# Mutating a nanobody against holo-[acyl-carrier-protein] synthase

The target is holo-[acyl-carrier-protein] synthase from Chlorobiaceae: MVNHCDIGVDIVDIRRIRKSFEKYGDSFLRRVLTEKEISYCKGKKDMMPSVAARFAAKEAISKAVGSGISGGFSWRSVEIDNDEHGKPFMRVLDRSLGIQDSSISLSLSHDGDYAVAFVQIEC

The starting nanobody, numbered sequentially rather than by an antibody scheme: QLQLVESGGGLVQAGGSMRLSCAASRNISNYLMGWHRQAPGKQRELVAKIYQKDTGYADSVKGRFTISRDNTKNTVYLQMNSLKVEDTAVYYCAAVDPSSLKIYWGQGTQVTVSS

Computed backbone of the complex, before any changes:
């Protein structure tokens, strides 16, 4: 039986993320990001594009699963990690979602003031 | 390349309504579409976005603005109700191509809300 092949896309304003971080610091990041994600982003010269891209990725996967953040999917249900070549991928932390890491394709980009994420869940 | 043309802007009294249109030069059914605005002296901000049937809104417009699309016309709309003077801005249509993540922008349409 074939399940849905679901797609999610989202865009985040890096400047809005930067302003929130300037105001609230690490507590803002910990609401959405795992400690591993925070550590990775803080290793960048400017961490805000990487932070914004991860916000976009989490929104994108929440749309692909059809629940959205408010529909039981939490910001920490997934974690963005990087392989040995620096390519981002998505790890599923909430096993109740019934989604395998290997079924998720993730693309991230940032251009100027915006970060964009694309997620596809294979059937 | 993808071209986006906004229309429907103009002058409206506070409390009034206005509908903006964004016509695309090609099929946009798979694109993430959005409306952004830039008030004088301010940075451009995201107002509304739509991907397939999922929508999102800035807090400042939630409940007053509605984004929609008509894929048969390759057109995205912004219905703006209960307009306030603070909504005065140039409104831009934007499109994100999911395959490349490239962002395309329209030229903008002026909306002026008078008290």
């Amino acid at each position: 039986m074939v399940n849905h092949c679901d797609i999610g896309v989202d865009i985040v304003d890096i400047r809005r993320i930067r302003k929130s971080f300037e105001k609230y610091g690490d507590s803002f990041l910990r609401r959405v990001l795992t400690e591993k994600e925070i550590s990775y982003c803080k290793g960048k010269k400017d961490m805000m594009p990487s932070v914004a891209a991860r916000f976009a990725a989490k929104e994108a996967i929440s749309k692909a699963v059809g629940s959205g953040i408010s529909g039981g999917f939490s910001w920490r249900s997934v974690e963005i990690d990087n392989d040995e070549h620096g390519k981002p991928f998505m790890r599923v932390l909430d096993r109740s979602l019934g989604i395998q890491d290997s079924s998720i394709s993730l693309s991230l980009s940032h251009d100027g003031d915006y970060a964009v994420a694309f997620v596809q869940i294979e059937c | 390349q993808l071209q986006l043309v906004e229309s429907g802007g103009g002058l409206v009294q506070a409390g009034g309504s206005m509908r903006l249109s964004c016509a695309a030069s090609r099929n946009i059914s798979n694109y993430l579409m959005g409306w952004h605005r830039q008030a004088p002296g301010k940075q451009r901000e995201l107002v509304a976005k739509i991907y397939q049937k999922d929508t999102g809104y800035a807090d400042s417009v939630k409940g007053r603005f509605t984004i929609s699309r008509d894929n048969t016309k390759n057109t995205v709309y912004l219905q703006m109700n209960s307009l306030k003077v603070e909504d005065t801005a140039v409104y831009y249509c934007a499109a994100v191509d999911p395959s490349s993540l490239k962002i395309y922008w329209g030229q903008g349409t002026q909306v002026t809300v008078s008290s």

All structures and binding effects described here are computed predictions, not laboratory measurements.

## Round 1: Q52→R, K53→R and S99→A

In the nanobody's CDR2, Q52 grazes target I7, while K53 has no lasting target contact. Neither does S99 in CDR3. Together, the three mutations are predicted to leave binding about the same, so none is kept. R52 only brushes target D6 and I7, and R53 and A99 stay unengaged.

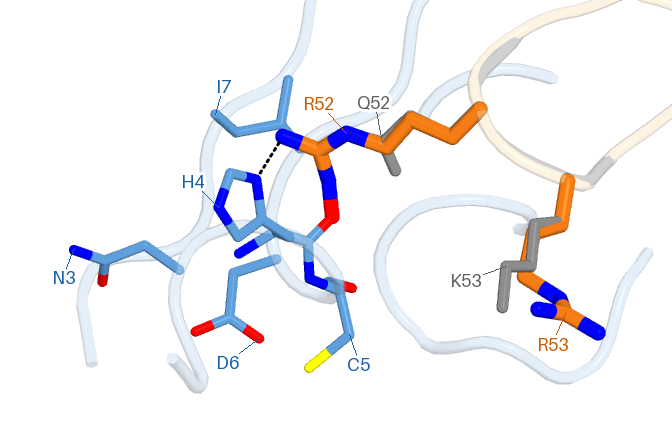
Q52→R and K53→R near target D6 and I7, with old side chains in gray, new ones in orange and target residues in blue. In every panel, a dashed line is a polar contact in that particular model; some don't hold up in repeat predictions, and the text doesn't count them.

## Round 2: S99→A

On its own, S99→A removes a hydroxyl from a CDR3 position outside the contact surface. Expected affinity hardly moves, and serine stays. Alanine makes no lasting contact either.

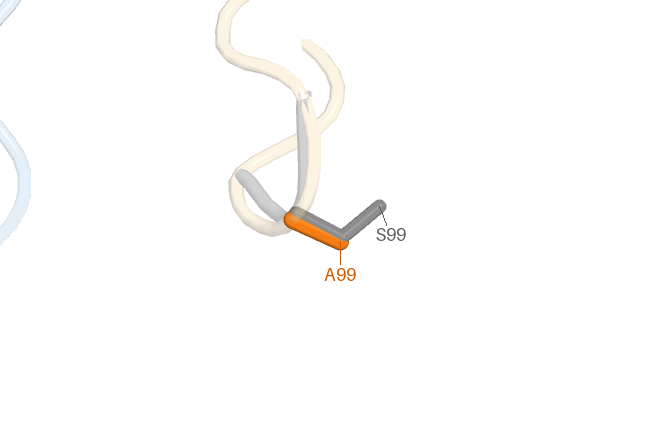
S99→A, with no target residue near enough to draw.

## Round 3: L32→W

L32 in CDR1 rests against the target strand at V9, D10 and I11. Replacing it with tryptophan is predicted to diminish binding. W32 retains V9 and I11 but loses D10, and framework H36 loses its hydrogen bond to target Y114. The bulky ring may nudge the nanobody out of position, and leucine is kept.

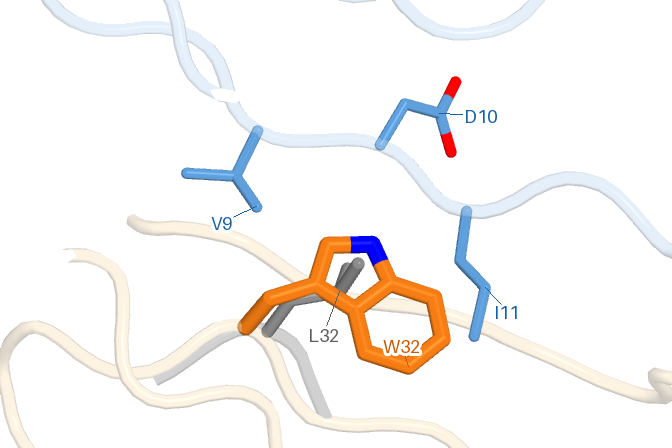
L32→W beside target V9, D10 and I11.

## Round 4: D97→E

This mutation lengthens an acidic CDR3 side chain that has no regular partner on the target. Predicted binding is essentially unchanged, and D97 stays. E97 finds no partner either, and a new hydrogen bond between framework Q43 and target R15 brings no evident advantage.

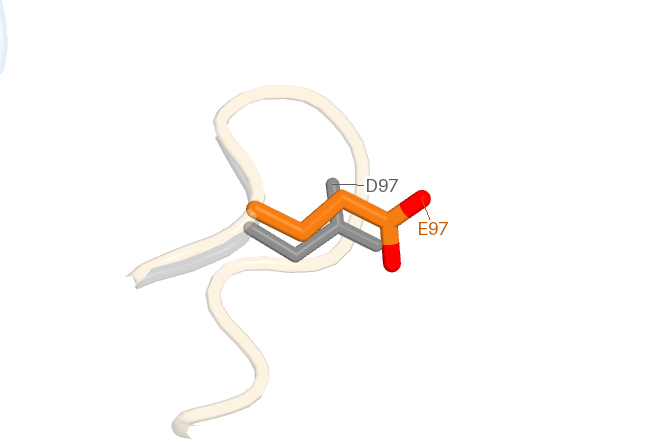
D97→E, with no target residue within drawing range.

## Round 5: P98→M

P98 in CDR3 lies against target F118. Methionine here is expected to reduce affinity, so it is dropped. M98 keeps F118 and also reaches target V9, so the contacts do not explain the loss. Trading a rigid ring for a long, flexible chain may carry a cost.

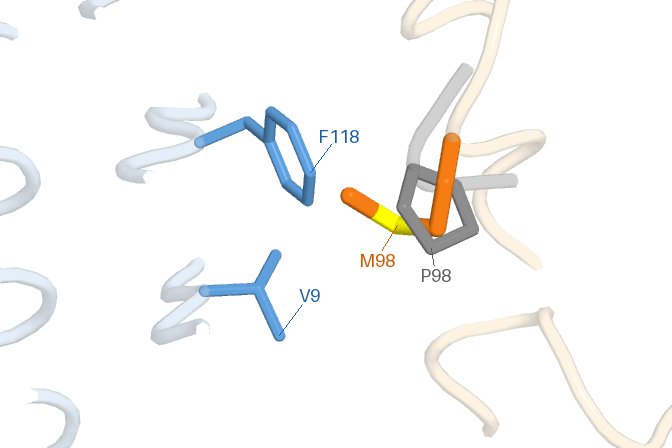
P98→M next to target V9 and F118.

## Round 6: K49→R

K49 in CDR2 forms a salt bridge with target D10, and arginine preserves its positive charge. The swap is predicted to diminish binding, and lysine remains. R49 still pairs with D10 but sits close to target K63. Repulsion between those positive groups, or a poorer fit of arginine's broader tip, could be responsible.

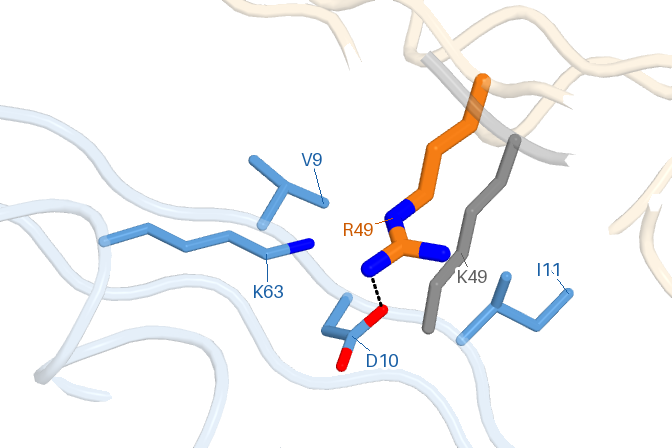
K49→R among target V9, D10, I11 and K63.

## Round 7: D54→S

D54 in CDR2 leans on K63, in a target helix. Serine makes little difference to expected affinity and is not adopted. S54 touches the same lysine, which suggests that the aspartate's charge contributes little.

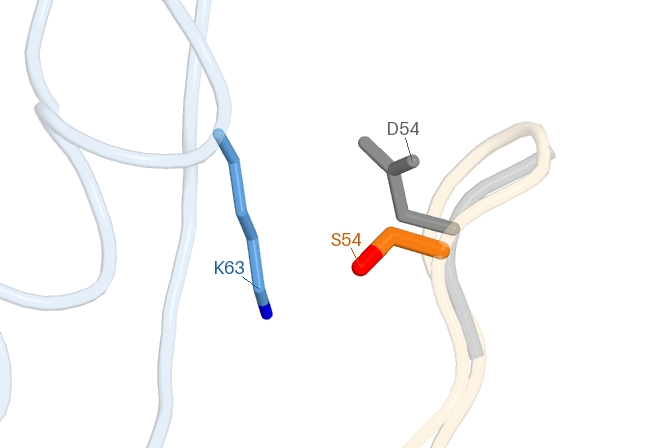
D54→S beside target K63.

## Round 8: L32→F

Phenylalanine replaces the CDR1 leucine that covers target V9, D10 and I11. This is expected to reduce affinity, so L32 stays. F32 touches the same residues, leaving no lost contact to blame. Since tryptophan also fares poorly, this stretch of strand probably suits a compact aliphatic group better than an aromatic ring.

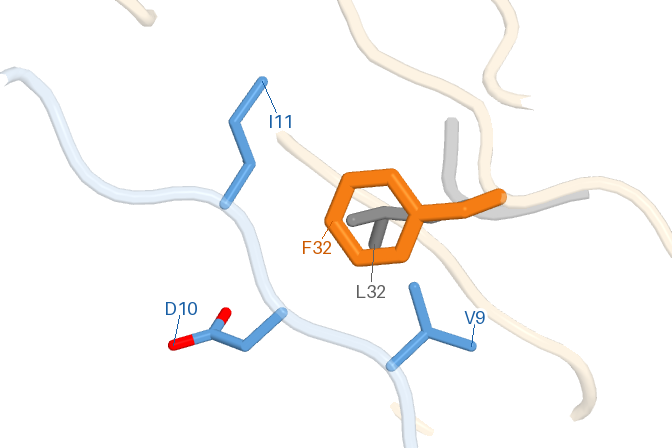
L32→F against target V9, D10 and I11.

## Round 9: T55→E

T55 in CDR2 has no persistent target contact, and glutamate adds a negative charge there. Binding is predicted to hold level. E55 also fails to engage the target, and the starting nanobody is still the best design so far.

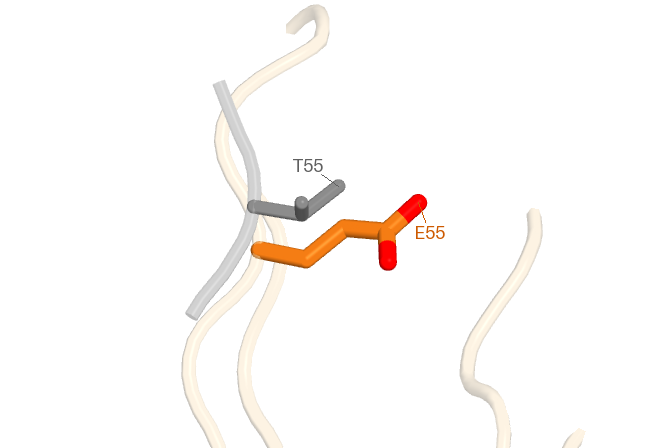
T55→E, with no target residue close enough to appear.

## Round 10: K49→Y

Tyrosine puts a neutral ring in place of the CDR2 lysine that pairs with target D10. The mutation is predicted to diminish binding sharply and is discarded. The nanobody can no longer be placed reliably on the target, so new contacts are unknown. Losing the salt bridge while adding bulk is a plausible cause.

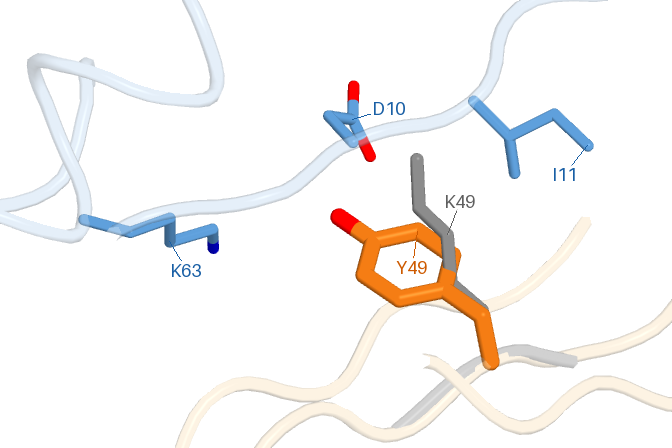
K49→Y laid onto the earlier design's pose, near target D10, I11 and K63.

## Round 11: Y51→F

Y51 in CDR2 lies across target I7, G8 and V9. Removing its hydroxyl is expected to enhance affinity, making this variant the best design so far. F51 holds the same strand contacts and adds target K63. A plain ring may better match this largely nonpolar patch and the hydrocarbon stem of the lysine.

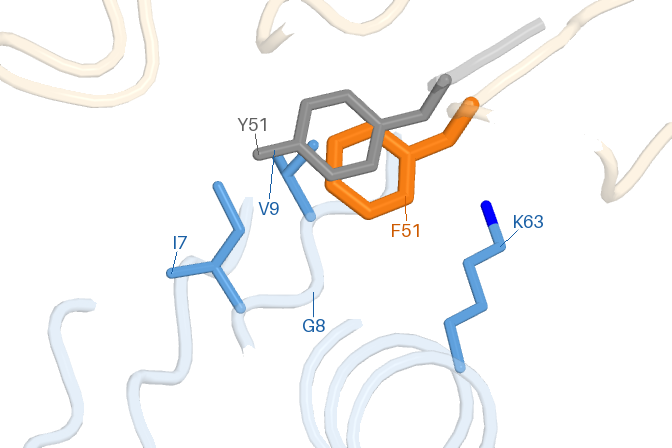
Y51→F with target I7, G8, V9 and K63.

## Round 12: N30→V, Q52→M and P98→D

In the F51 design, CDR1 residue N30 contacts target I7, CDR2 residue Q52 skims it, and P98 in CDR3 meets target F118. The combination is expected to reduce affinity greatly, and all three are dropped. No dependable binding arrangement emerges. Placing a charge against nonpolar F118 is one suspect, but the mutations' effects cannot be separated.

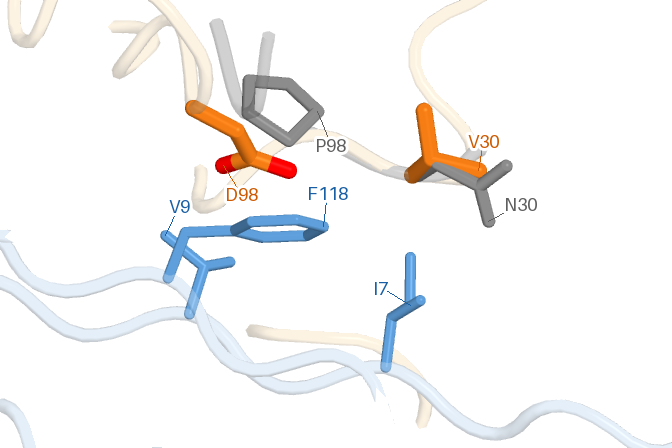
P98→D and N30→V laid onto the earlier design's pose, near target I7, V9 and F118.

## Round 13: P98→L

Leucine takes the place of the CDR3 proline beside target F118. It is predicted to boost binding and joins F51 in the best design so far. L98 touches both V9 and F118 of the target, although nanobody F51 loses contact with target G8.

Methionine reaches the same residues in round 5 with the opposite outcome, so touching V9 is not enough. Leucine's branched shape may fit better, or having F51 rather than Y51 may matter.

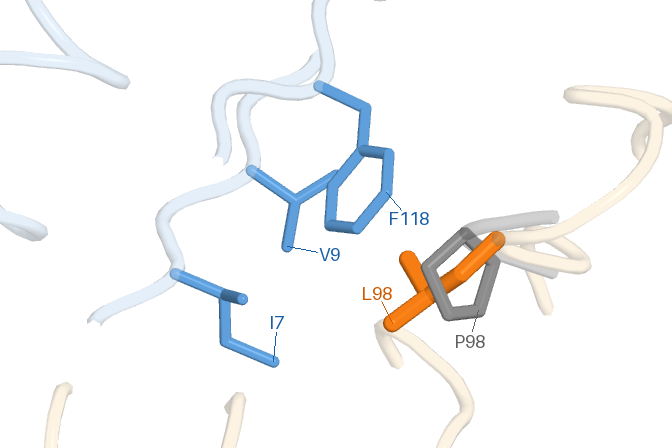
P98→L near target I7, V9 and F118.

## Round 14: D54→F

CDR2 residue D54 now makes only glancing contact with target K63. With phenylalanine there, expected affinity is about the same, and the mutation is not carried forward.

F54 spreads over K63 and the target loop at G66, S67 and G68. Nanobody K49 gains a hydrogen bond to the backbone of target I11 and is no longer near the charge of K63. Nanobody F51 regains target G8, while I103 in CDR3 trades target V116 for I11. These contacts do not explain why the outcome is flat.

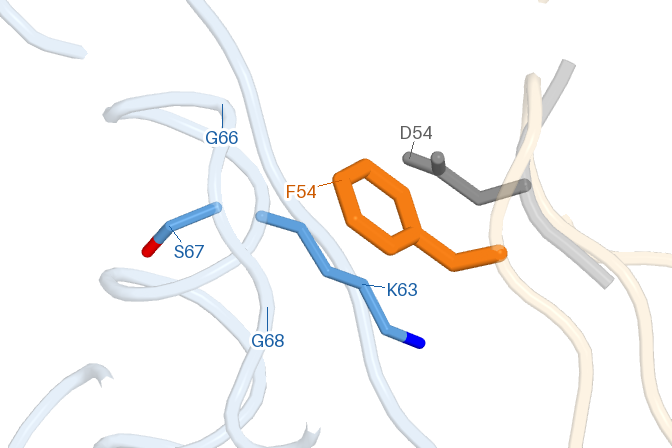
D54→F beside target K63, G66, S67 and G68.

## Round 15: K53→Q, D54→F and L98→P

In CDR2, K53 has no lasting contact and D54 grazes target K63. In CDR3, L98 touches target V9 and F118 and here reverts to proline. Together, the mutations are expected to enhance affinity, and this becomes the best design so far.

Q53 brushes target G66, F54 covers target K63 and G66 through G68, and P98 keeps target F118. Nanobody K49 again bonds to the target I11 backbone and escapes the nearby charge of K63. Nanobody N30 meets target I7, and framework Q43 hydrogen bonds to target R15.

Because D54→F alone is neutral in round 14, the gain seems to need Q53, the restored proline or both. Removing a positive charge near target K63 might help, but no variant isolates that effect.

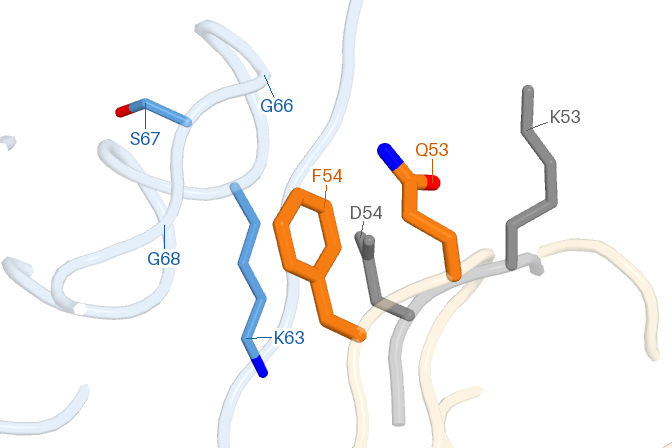
D54→F and K53→Q by target K63, G66, S67 and G68.

## Round 16: F54→Q

Polar glutamine replaces the CDR2 ring that spans target K63 and the G66 to G68 loop. The change is predicted to diminish binding, so F54 is retained.

Q54 still touches K63 and hydrogen bonds to its backbone, but gives up the loop. The hydrogen bonds from nanobody Q43 to target R15 and from nanobody K49 to target I11 disappear, and K49 is again close to K63. In this background, a broad ring probably suits the glycine-rich loop in a way the new hydrogen bond cannot replace.

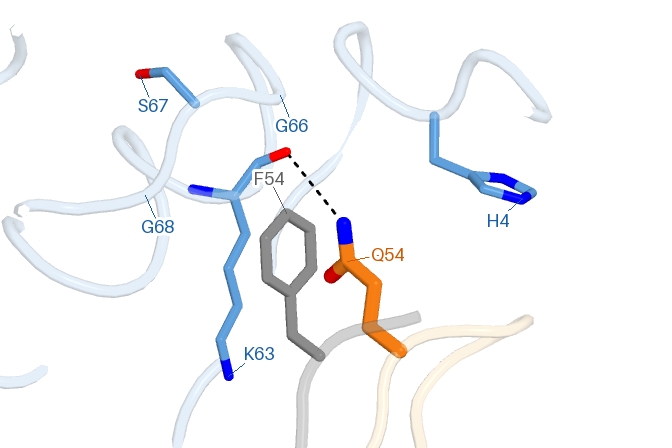
F54→Q with target H4, K63, G66, S67 and G68.

## The resulting design

The best design overall comes from round 15 and differs from the start by Y51→F, K53→Q and D54→F. These mutations are together predicted to boost binding greatly over the starting nanobody, and the interface is modelled with confidence.

Its sequence: QLQLVESGGGLVQAGGSMRLSCAASRNISNYLMGWHRQAPGKQRELVAKIFQQFTGYADSVKGRFTISRDNTKNTVYLQMNSLKVEDTAVYYCAAVDPSSLKIYWGQGTQVTVSS

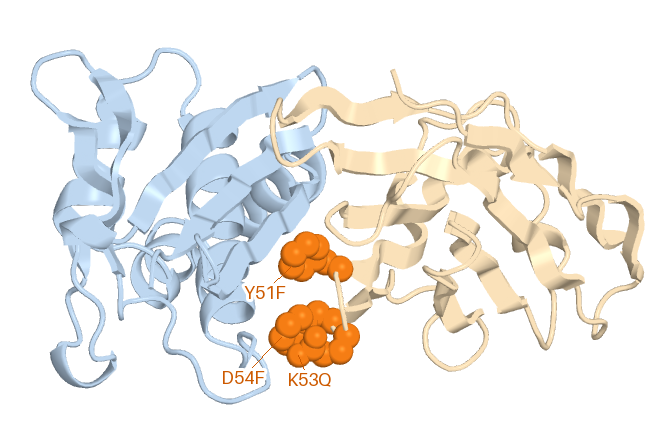
The final complex, with the target in pale blue, the nanobody in pale orange and side chains that differ from the start as orange spheres.

## What this target wants from a binder

The predictions favor nonpolar side chains over the target strand from I7 to I11, with leucine at nanobody position 32 and phenylalanine at 51. They favor lysine at 49 to pair with target D10. Alongside Q53 and P98, they also favor phenylalanine at 54, against target K63 and the adjoining loop.

In CDR3, proline or leucine at 98 suits target F118, depending on the other residues. Nanobody V96, L101, I103 and W105 cover the target strands around S107 to S109 and Y114 to F118. Framework H36 hydrogen bonds to target Y114, as Q43 and the R44 backbone do to target R15. These supporting positions are never mutated, so their preferences are untested.

The predictions disfavor aromatic rings at nanobody position 32, arginine or tyrosine at 49 and, in the backgrounds tried, methionine at 98 and glutamine at 54. The mutations tried at 55, 97 and 99, which lack lasting target contact, make little predicted difference.